Side-chain substitutions in a minibinder for the zinc uptake regulation protein

The target is the zinc uptake regulation protein of Mycobacteriaceae.

Target sequence: MPAPAVGQRRRSTVRRQAVLDALRTSDNFRSARQLYVEMCQQQDAIRVALTTIYRILHALADERIAEAQRAEDGEILYRLRVGTEHQHYLLCRRCGRAVAFTPTELEERTSELTARYHYADVAHHIDIYGTCPRCLSD

Starting binder: SPEFKKKEEETDDAEDDNEFLEKMREIIENGELTPEEKQGIIEMLERLIKFGNFDEEMEQGLKELIKQLQ

Co-folded model of the target and the binder:
């Protein structure tokens, strides 16, 4: 087979699918606990333990099906990945709305420093937090 | 490792926190974990303790798993 069998890579449980369905309800970044609460509030909700939701989200992020972003308090927030590009976010600390951006001037300055001082394998991480206009106005 | 990934996927079926603890204990006791796999599991368990709002008994179970990994 020139490509891996799809069935071997798409093993899914009822609980994994429930987490995927929950992620589809919003593009906001949400914690496992927020997802747990929302899933428990649905009629005919399948029973999923919080521990299991953490495990499933960790796996979805490893598989690049979900995106993960660090909140200010160190919790990991998740949403379904859109596209394949590396992105940085201005994240609302209240609701998890995010605005994607490319920090062009910082990346250009970093490239100049890297070239000047001959550093290899350079990486950067940018976390920016604020309160979005909707959360400010209620 | 492929064997670890298959066993880790089986925890997706756990219905409650105690079943999760049992499945995780089995992975730790019976699996041959790379240092990277151990560290990833430890970090996930630490987030569960910090952010999960579990009672003392469940937190102790999670801490015992971390000890087994260290």
């Amino acid at each position: 087979m020139p490509a891996p069998a799809v069935g071997q890579r798409r093993r899914s449980t009822v609980r994994r699918q429930a987490v995927l369905d929950a992620l589809r309800t919003s593009d906001n970044f949400r914690s496992a606990r927020q997802l747990y609460v929302e899933m428990c509030q649905q009629q005919d909700a399948i029973r999923v333990a919080l521990t299991t939701i953490y495990r499933i989200l960790h796996a979805l992020a490893d598989e690049r099906i979900a995106e993960a972003q660090r909140a200010e308090d160190g919790e990991i927030l998740y949403r379904l990945r859109v596209g394949t590009e590396h992105q940085h976010y201005l994240l609302c600390r209240r609701c998890g709305r995010a605005v994607a951006f490319t920090p062009t001037e910082l990346e250009e300055r970093t490239s100049e420093l890297t070239a000047r001082y001959h550093y290899a394998d350079v990486a950067h991480h940018i976390d920016i937090y604020g309160t979005c206009p909707r959360c400010l106005s209620d | 490792s492929p064997e670890f990934k298959k066993k880790e996927e089986e925890t997706d079926d756990a219905e409650d926190d105690n079943e999760f603890l049992e499945k995780m204990r089995e992975i730790i006791e019976n699996g041959e974990l790379t240092p990277e796999e151990k560290q990833g599991i430890i970090e996930m368990l630490e987030r569960l303790i910090k952010f999960g709002n579990f009672d003392e008994e469940m937190e102790q179970g999670l801490k015992e798993l971390i000890k087994q990994l260290q």

None of these binders has been made or tested, so every structure and binding effect is a prediction.

1. What does Asp12→Ser/Asp17→Ser/Leu48→Ala do to the starting binder? Predicted affinity decreases sharply, and no reliable binding pose emerges. In the parent, loop residue Asp12 forms a salt bridge with the target's Arg55, Asp17 in helix 2 hydrogen-bonds to its Thr51, and Leu48 in helix 3 rests against its Thr51 and Tyr54. Any of these shortened side chains could be responsible.

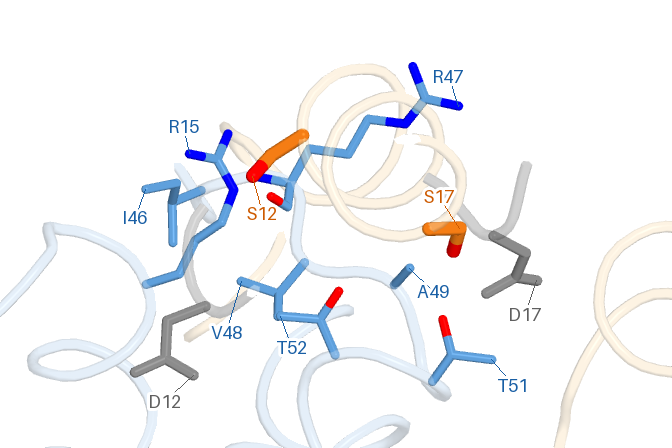
Asp12→Ser and Asp17→Ser near the target's Arg47, Ala49 and Thr51, with old side chains gray, new ones orange and target residues blue. The close-ups each come from a single predicted structure, whose polar contacts are dashed; the description keeps to bonds found in a majority of the models.

2. How does Phe54→Leu fare? It is predicted to be severely damaging. The binder's Phe54, in a loop, lies against the target's Leu50 and Thr51, while the leucine variant cannot be placed with confidence. Hydrophobicity alone seems insufficient here, suggesting that the ring's size or flatness matters.

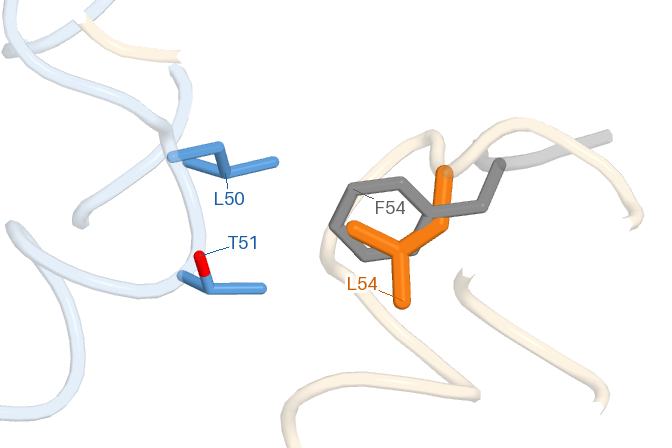
Phe54→Leu beside the target's Leu50 and Thr51.

3. What follows from Glu15→Lys? It is predicted to be tolerated, with little change, and the parent stays. The helix 2 glutamate pairs with the target's Arg15, whereas lysine finds no lasting partner. The binder shifts, and its Asp13 gains a salt bridge to the target's Arg47, which may offset the loss.

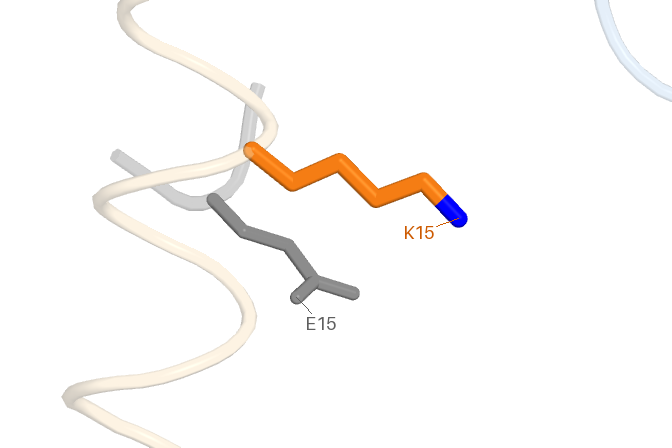
Glu15→Lys, with no target residue close enough to draw.

4. What is the effect of Phe51→Glu? Predicted affinity decreases greatly, and the pose becomes uncertain. The binder's Phe51, in helix 3, covers the target's Asp73, Gly74 and Glu75. Glutamate removes the ring and would bring negative charge to an already acidic patch.

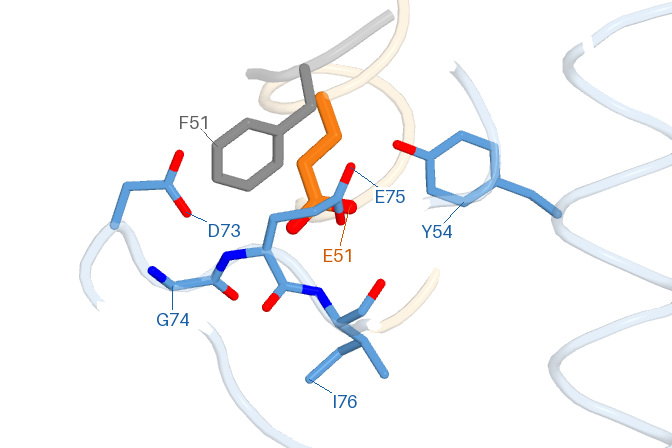
Phe51→Glu by the target's Asp73, Gly74 and Glu75.

5. How does Asp12→Asn/Lys23→Glu compare with the parent? Predicted affinity increases greatly, and this becomes the parent. Asn12 gives up the salt bridge to the target's Arg55, while Glu23 in helix 2 grazes that arginine, which Lys23 did not. In the shifted pose, the binder's Asp13 and Asp16 pair with the target's Arg47 and Arg15, respectively. Moving negative charge along the binder may suit this basic surface, though neither substitution is tried alone.

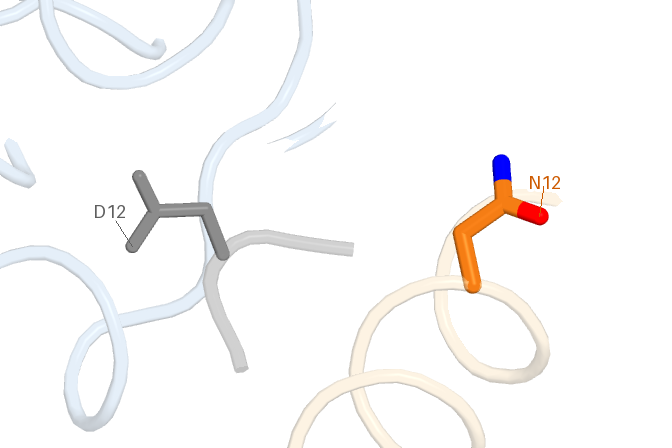
Asp12→Asn, with no target residue near enough to show.

6. What happens with Met24→Tyr? It is predicted to be advantageous and is carried forward. Methionine at this helix 2 position has no consistent target contact, but tyrosine lies against the target's Arg55. An aromatic face is a good partner for arginine's flat, charged end, which plausibly explains the gain.

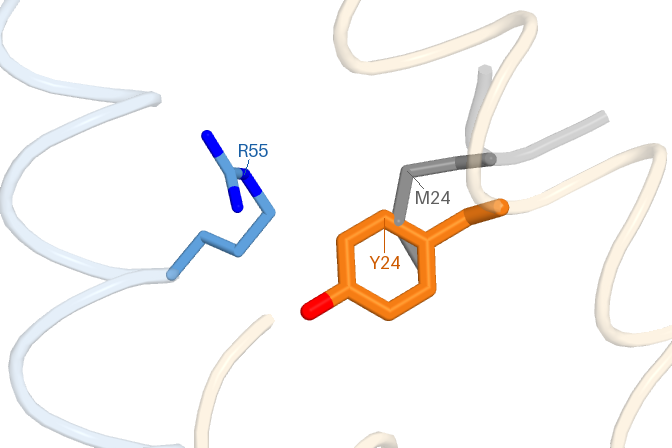
Met24→Tyr beside the target's Arg55.

7. What comes of Phe20→Tyr/Glu23→Leu/Gly52→Phe? The set is predicted to be highly damaging, leaving no dependable pose. In the parent, Phe20 in helix 2 meets the target's Thr51 and Arg55, Glu23 now forms a salt bridge with that arginine, and the backbone of loop residue Gly52 hydrogen-bonds to the target's Arg33. Lost charge and added bulk are both possible causes.

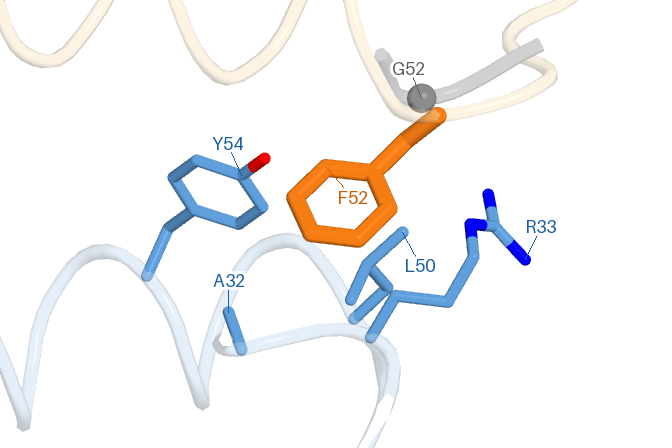
Gly52→Phe near the target's Ala32, Arg33, Leu50 and Tyr54.

8. Where does Asp16→Thr/Ile41→Ser/Leu48→Glu lead? Predicted affinity decreases steeply, and the binder's placement is unresolved. Threonine cannot reproduce Asp16's salt bridge from helix 2 to the target's Arg15. In helix 3, Ile41 only brushes the target's His58, but Glu48 would put a charge where leucine meets the target's Thr51 and Tyr54. The individual costs cannot be separated.

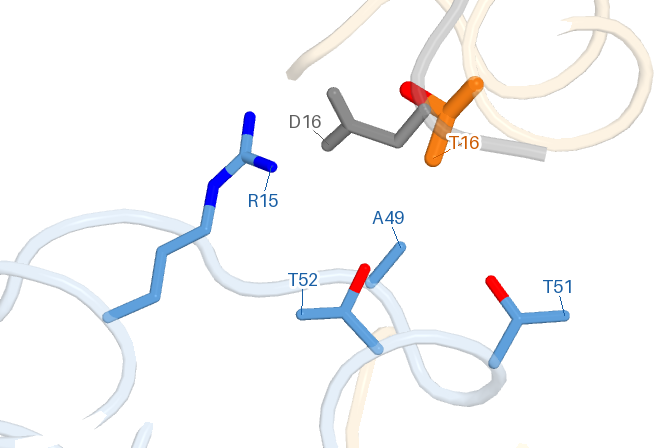
Asp16→Thr near the target's Arg15 and Ala49.

9. What does Asp13→Ser/Phe51→Tyr/Asn53→Ser do? A large decrease in affinity is predicted. Ser13 loses the loop's salt bridge to the target's Arg47, and Ser53, like the asparagine, just skims the target's Arg33. Tyr51 adds hydrogen bonds to the backbone of the target's Asp73 and Glu75, but the binder's Lys50 loses its own bond to that Asp73. New hydrogen bonds need not mean a better design.

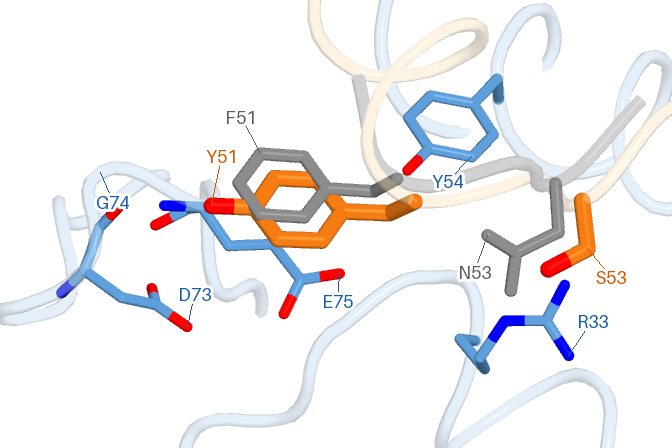
Phe51→Tyr and Asn53→Ser near the target's Arg33, Asp73 and Glu75.

10. How does Gln68→Met fare? It is predicted to be tolerated, with essentially no change, and is not kept. Neither side chain at this helix 4 position holds a contact with the target, consistent with the neutral result.

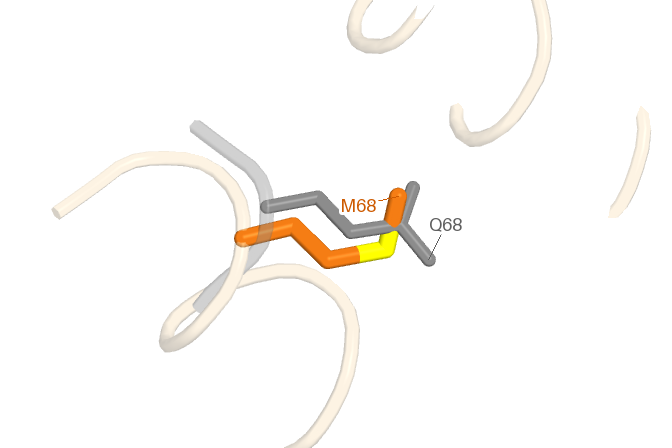
Gln68→Met, with no target residue within drawing range.

11. What is the result of Phe20→Thr/Tyr24→Gln? The pair is predicted to be very damaging, and no trustworthy pose remains. Both of the parent's rings lean on the target's Arg55, and Phe20 also reaches its Thr51. Polar replacements probably strip helix 2 of this broad contact surface, though each one's share is unknown.

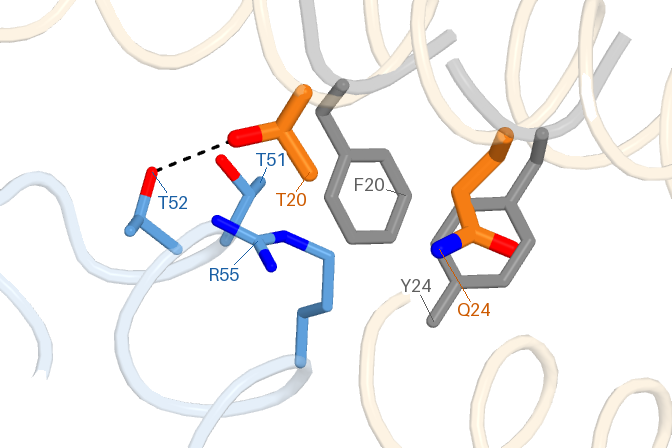
Phe20→Thr and Tyr24→Gln by the target's Thr51 and Arg55.

12. What about Asp13→Ser/Ile41→Leu? Predicted affinity decreases greatly. Leu41 keeps isoleucine's marginal contact with the target's His58, while Ser13 again loses the salt bridge to the target's Arg47. As in round 9, the binder's own Arg47 also loses its pairing with the target's Glu75. The shared Asp13 substitution is the likelier culprit, but it is never isolated.

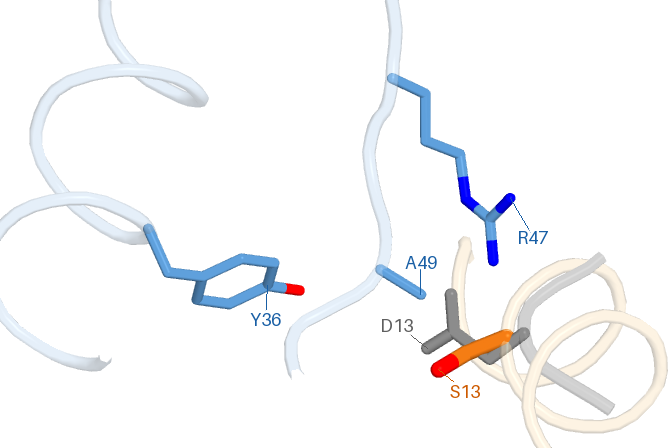
Asp13→Ser near the target's Tyr36, Arg47 and Ala49.

13. How does the binder respond to Asp13→Tyr/Asp17→Asn/Phe20→Gln? The combination is predicted to be strongly damaging. Tyr13 forfeits the salt bridge to the target's Arg47, and Asn17 loses the hydrogen bond to its Thr51. Gln20 bonds to that threonine instead but leaves the target's Arg55. The pose shifts, and the binder's Asp16 parts from the target's Arg15, so the harm may extend beyond the substituted sites.

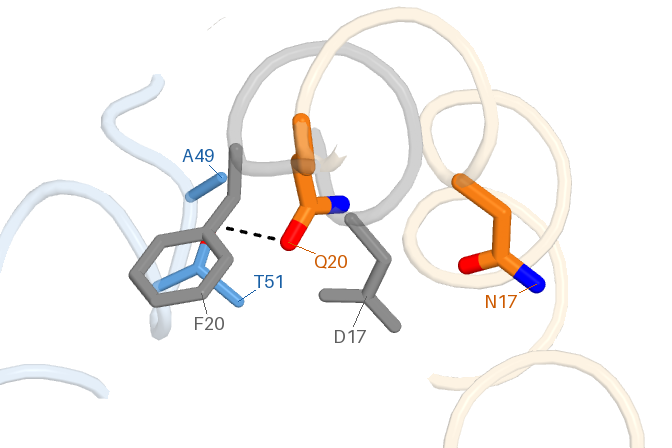
Phe20→Gln and Asp17→Asn near the target's Ala49 and Thr51.

14. What does Gly52→Met change? Predicted affinity decreases by a wide margin. Methionine keeps the backbone bond to the target's Arg33 and adds contact with its Ala32, Leu50 and Tyr54. However, the binder moves, and its Glu19 loses salt bridges to the target's Arg11 and Arg15. Making room for a bulky side chain in this loop seems to cost more than it returns.

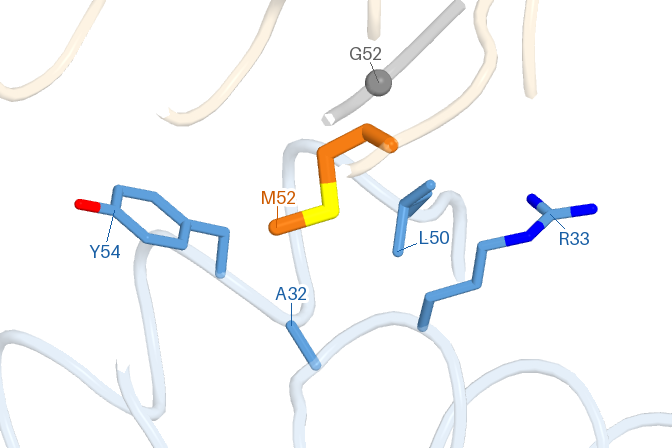
Gly52→Met among the target's Ala32, Arg33, Leu50 and Tyr54.

15. What follows from Asp17→Lys/Phe51→Asn/Gly52→Tyr? Severe damage is predicted, with no credible pose. Lysine replaces the hydrogen-bond partner of the target's Thr51, asparagine removes the ring over its Asp73 to Glu75, and tyrosine adds bulk near its Arg33. Earlier single substitutions at binder positions 51 and 52 suggest that either could be enough.

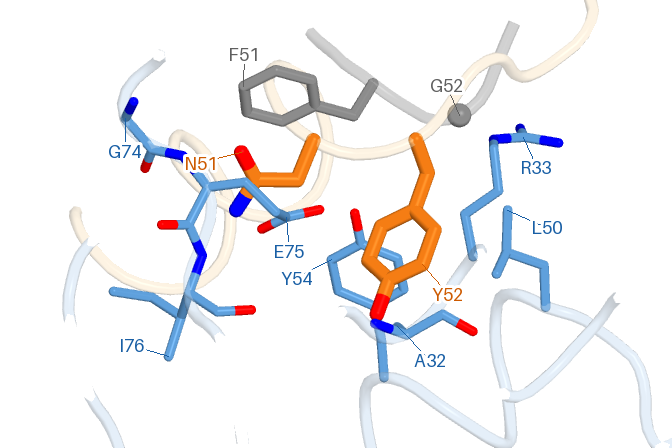
Phe51→Asn and Gly52→Tyr near the target's Arg33, Tyr54 and Glu75.

16. How does Phe20→Asn/Arg47→Tyr fare? Predicted affinity decreases sharply, and the pose is indeterminate. Asparagine removes the ring that meets the target's Thr51 and Arg55. The binder's Arg47, in helix 3, lies along the target's Glu75 and Ile76 and forms a salt bridge with the glutamate, which tyrosine cannot do. Either change may contribute.

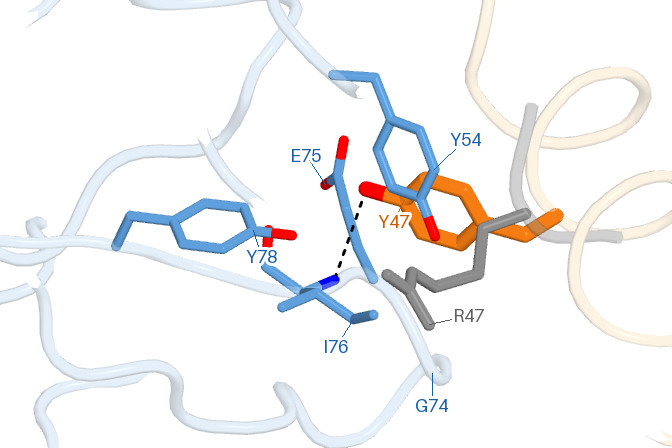
Arg47→Tyr beside the target's Tyr54, Glu75 and Ile76.

17. What is the effect of Lys7→Leu/Thr11→Asn/Arg47→Asn? It is predicted to be advantageous and becomes the parent. Leu7 in helix 1 nestles against the target's Val37 and Cys40, and loop residue Asn11 hydrogen-bonds to its Tyr36, where neither predecessor held a contact. Asn47 trades the salt bridge for hydrogen bonds to the target's Tyr54 and the backbone of its Gly74 and Ile76.

   The binder's Phe4 also settles against the target's Arg33, Tyr36 and Leu50, although binder residues 51 and 52 lose their backbone bonds to that arginine. The wider interface probably helps, but no single substitution can take the credit.

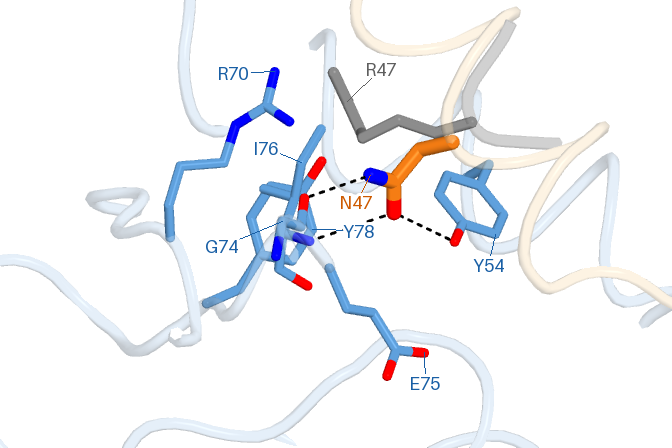
Arg47→Asn near the target's Tyr54, Gly74 and Ile76.

18. What happens with Tyr24→Arg? Predicted affinity decreases, though less than in the other losing rounds. Arginine makes only glancing contact with the target's Arg55, and the binder's Asp16 loses a salt bridge to the target's Arg11. Exchanging a ring for a like charge probably weakens this part of helix 2.

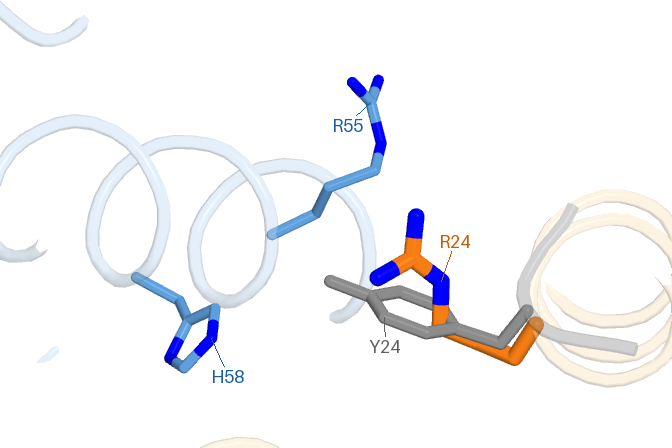
Tyr24→Arg near the target's Arg55 and His58.

19. What does Phe51→Arg do? It is predicted to be highly damaging, and the binder has no well-defined pose. The parent's ring touches the target's Arg33 as well as its Asp73, Gly74 and Glu75. Arginine might seem suited to those acids, but both charges fare badly here, suggesting that phenylalanine's nonpolar shape is what counts.

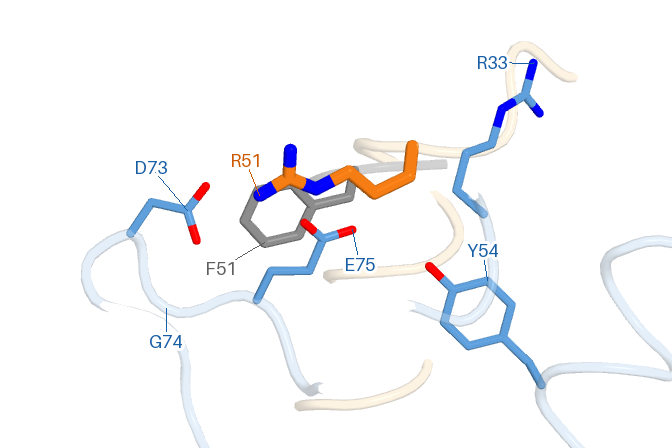
Phe51→Arg by the target's Arg33, Asp73 and Glu75.

The best design comes from round 17 and carries Lys7→Leu/Thr11→Asn/Asp12→Asn/Lys23→Glu/Met24→Tyr/Arg47→Asn. Its predicted affinity is far above the starting binder's, and its interface is modelled with confidence.

Final binder: SPEFKKLEEENNDAEDDNEFLEEYREIIENGELTPEEKQGIIEMLENLIKFGNFDEEMEQGLKELIKQLQ

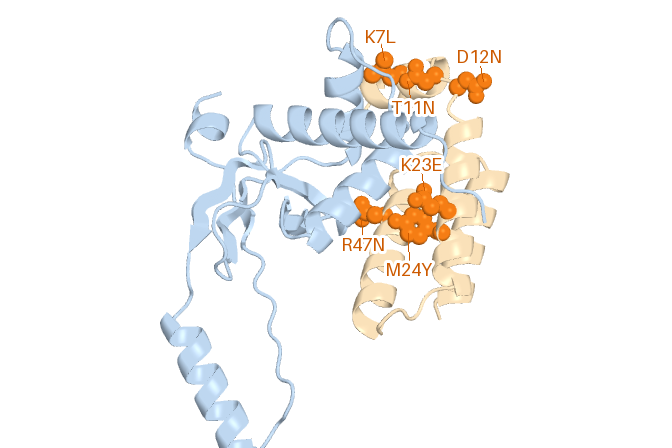
The final complex, with the target pale blue, the binder pale orange and side chains that differ from the start as orange spheres.

For this target, the predictions favor aromatic and hydrophobic side chains supported by well-placed acids. Single substitutions give the firmest evidence: the binder does best with Tyr24 against the target's Arg55, Phe51 over its Asp73 to Glu75, Phe54 by its Thr51, and glycine at position 52.

Combined substitutions also point to keeping the binder's Phe20, Leu48 and Asp17 around the target's Thr51. Among the acids, the binder's Asp13 faces the target's Arg47, Asp16 its Arg11 and Arg15, and Glu23 its Arg55. As a group, Leu7, Asn11 and Asn47 are favored too, adding nonpolar contact at the target's Val37 and Cys40 and hydrogen bonds to its tyrosines and strand backbone.

The predictions argue against charge at binder position 51, arginine at 24, bulk at 52 and leucine at 54. More tentatively, they discourage removing Asp13 or Phe20, even when the replacement makes contacts of its own.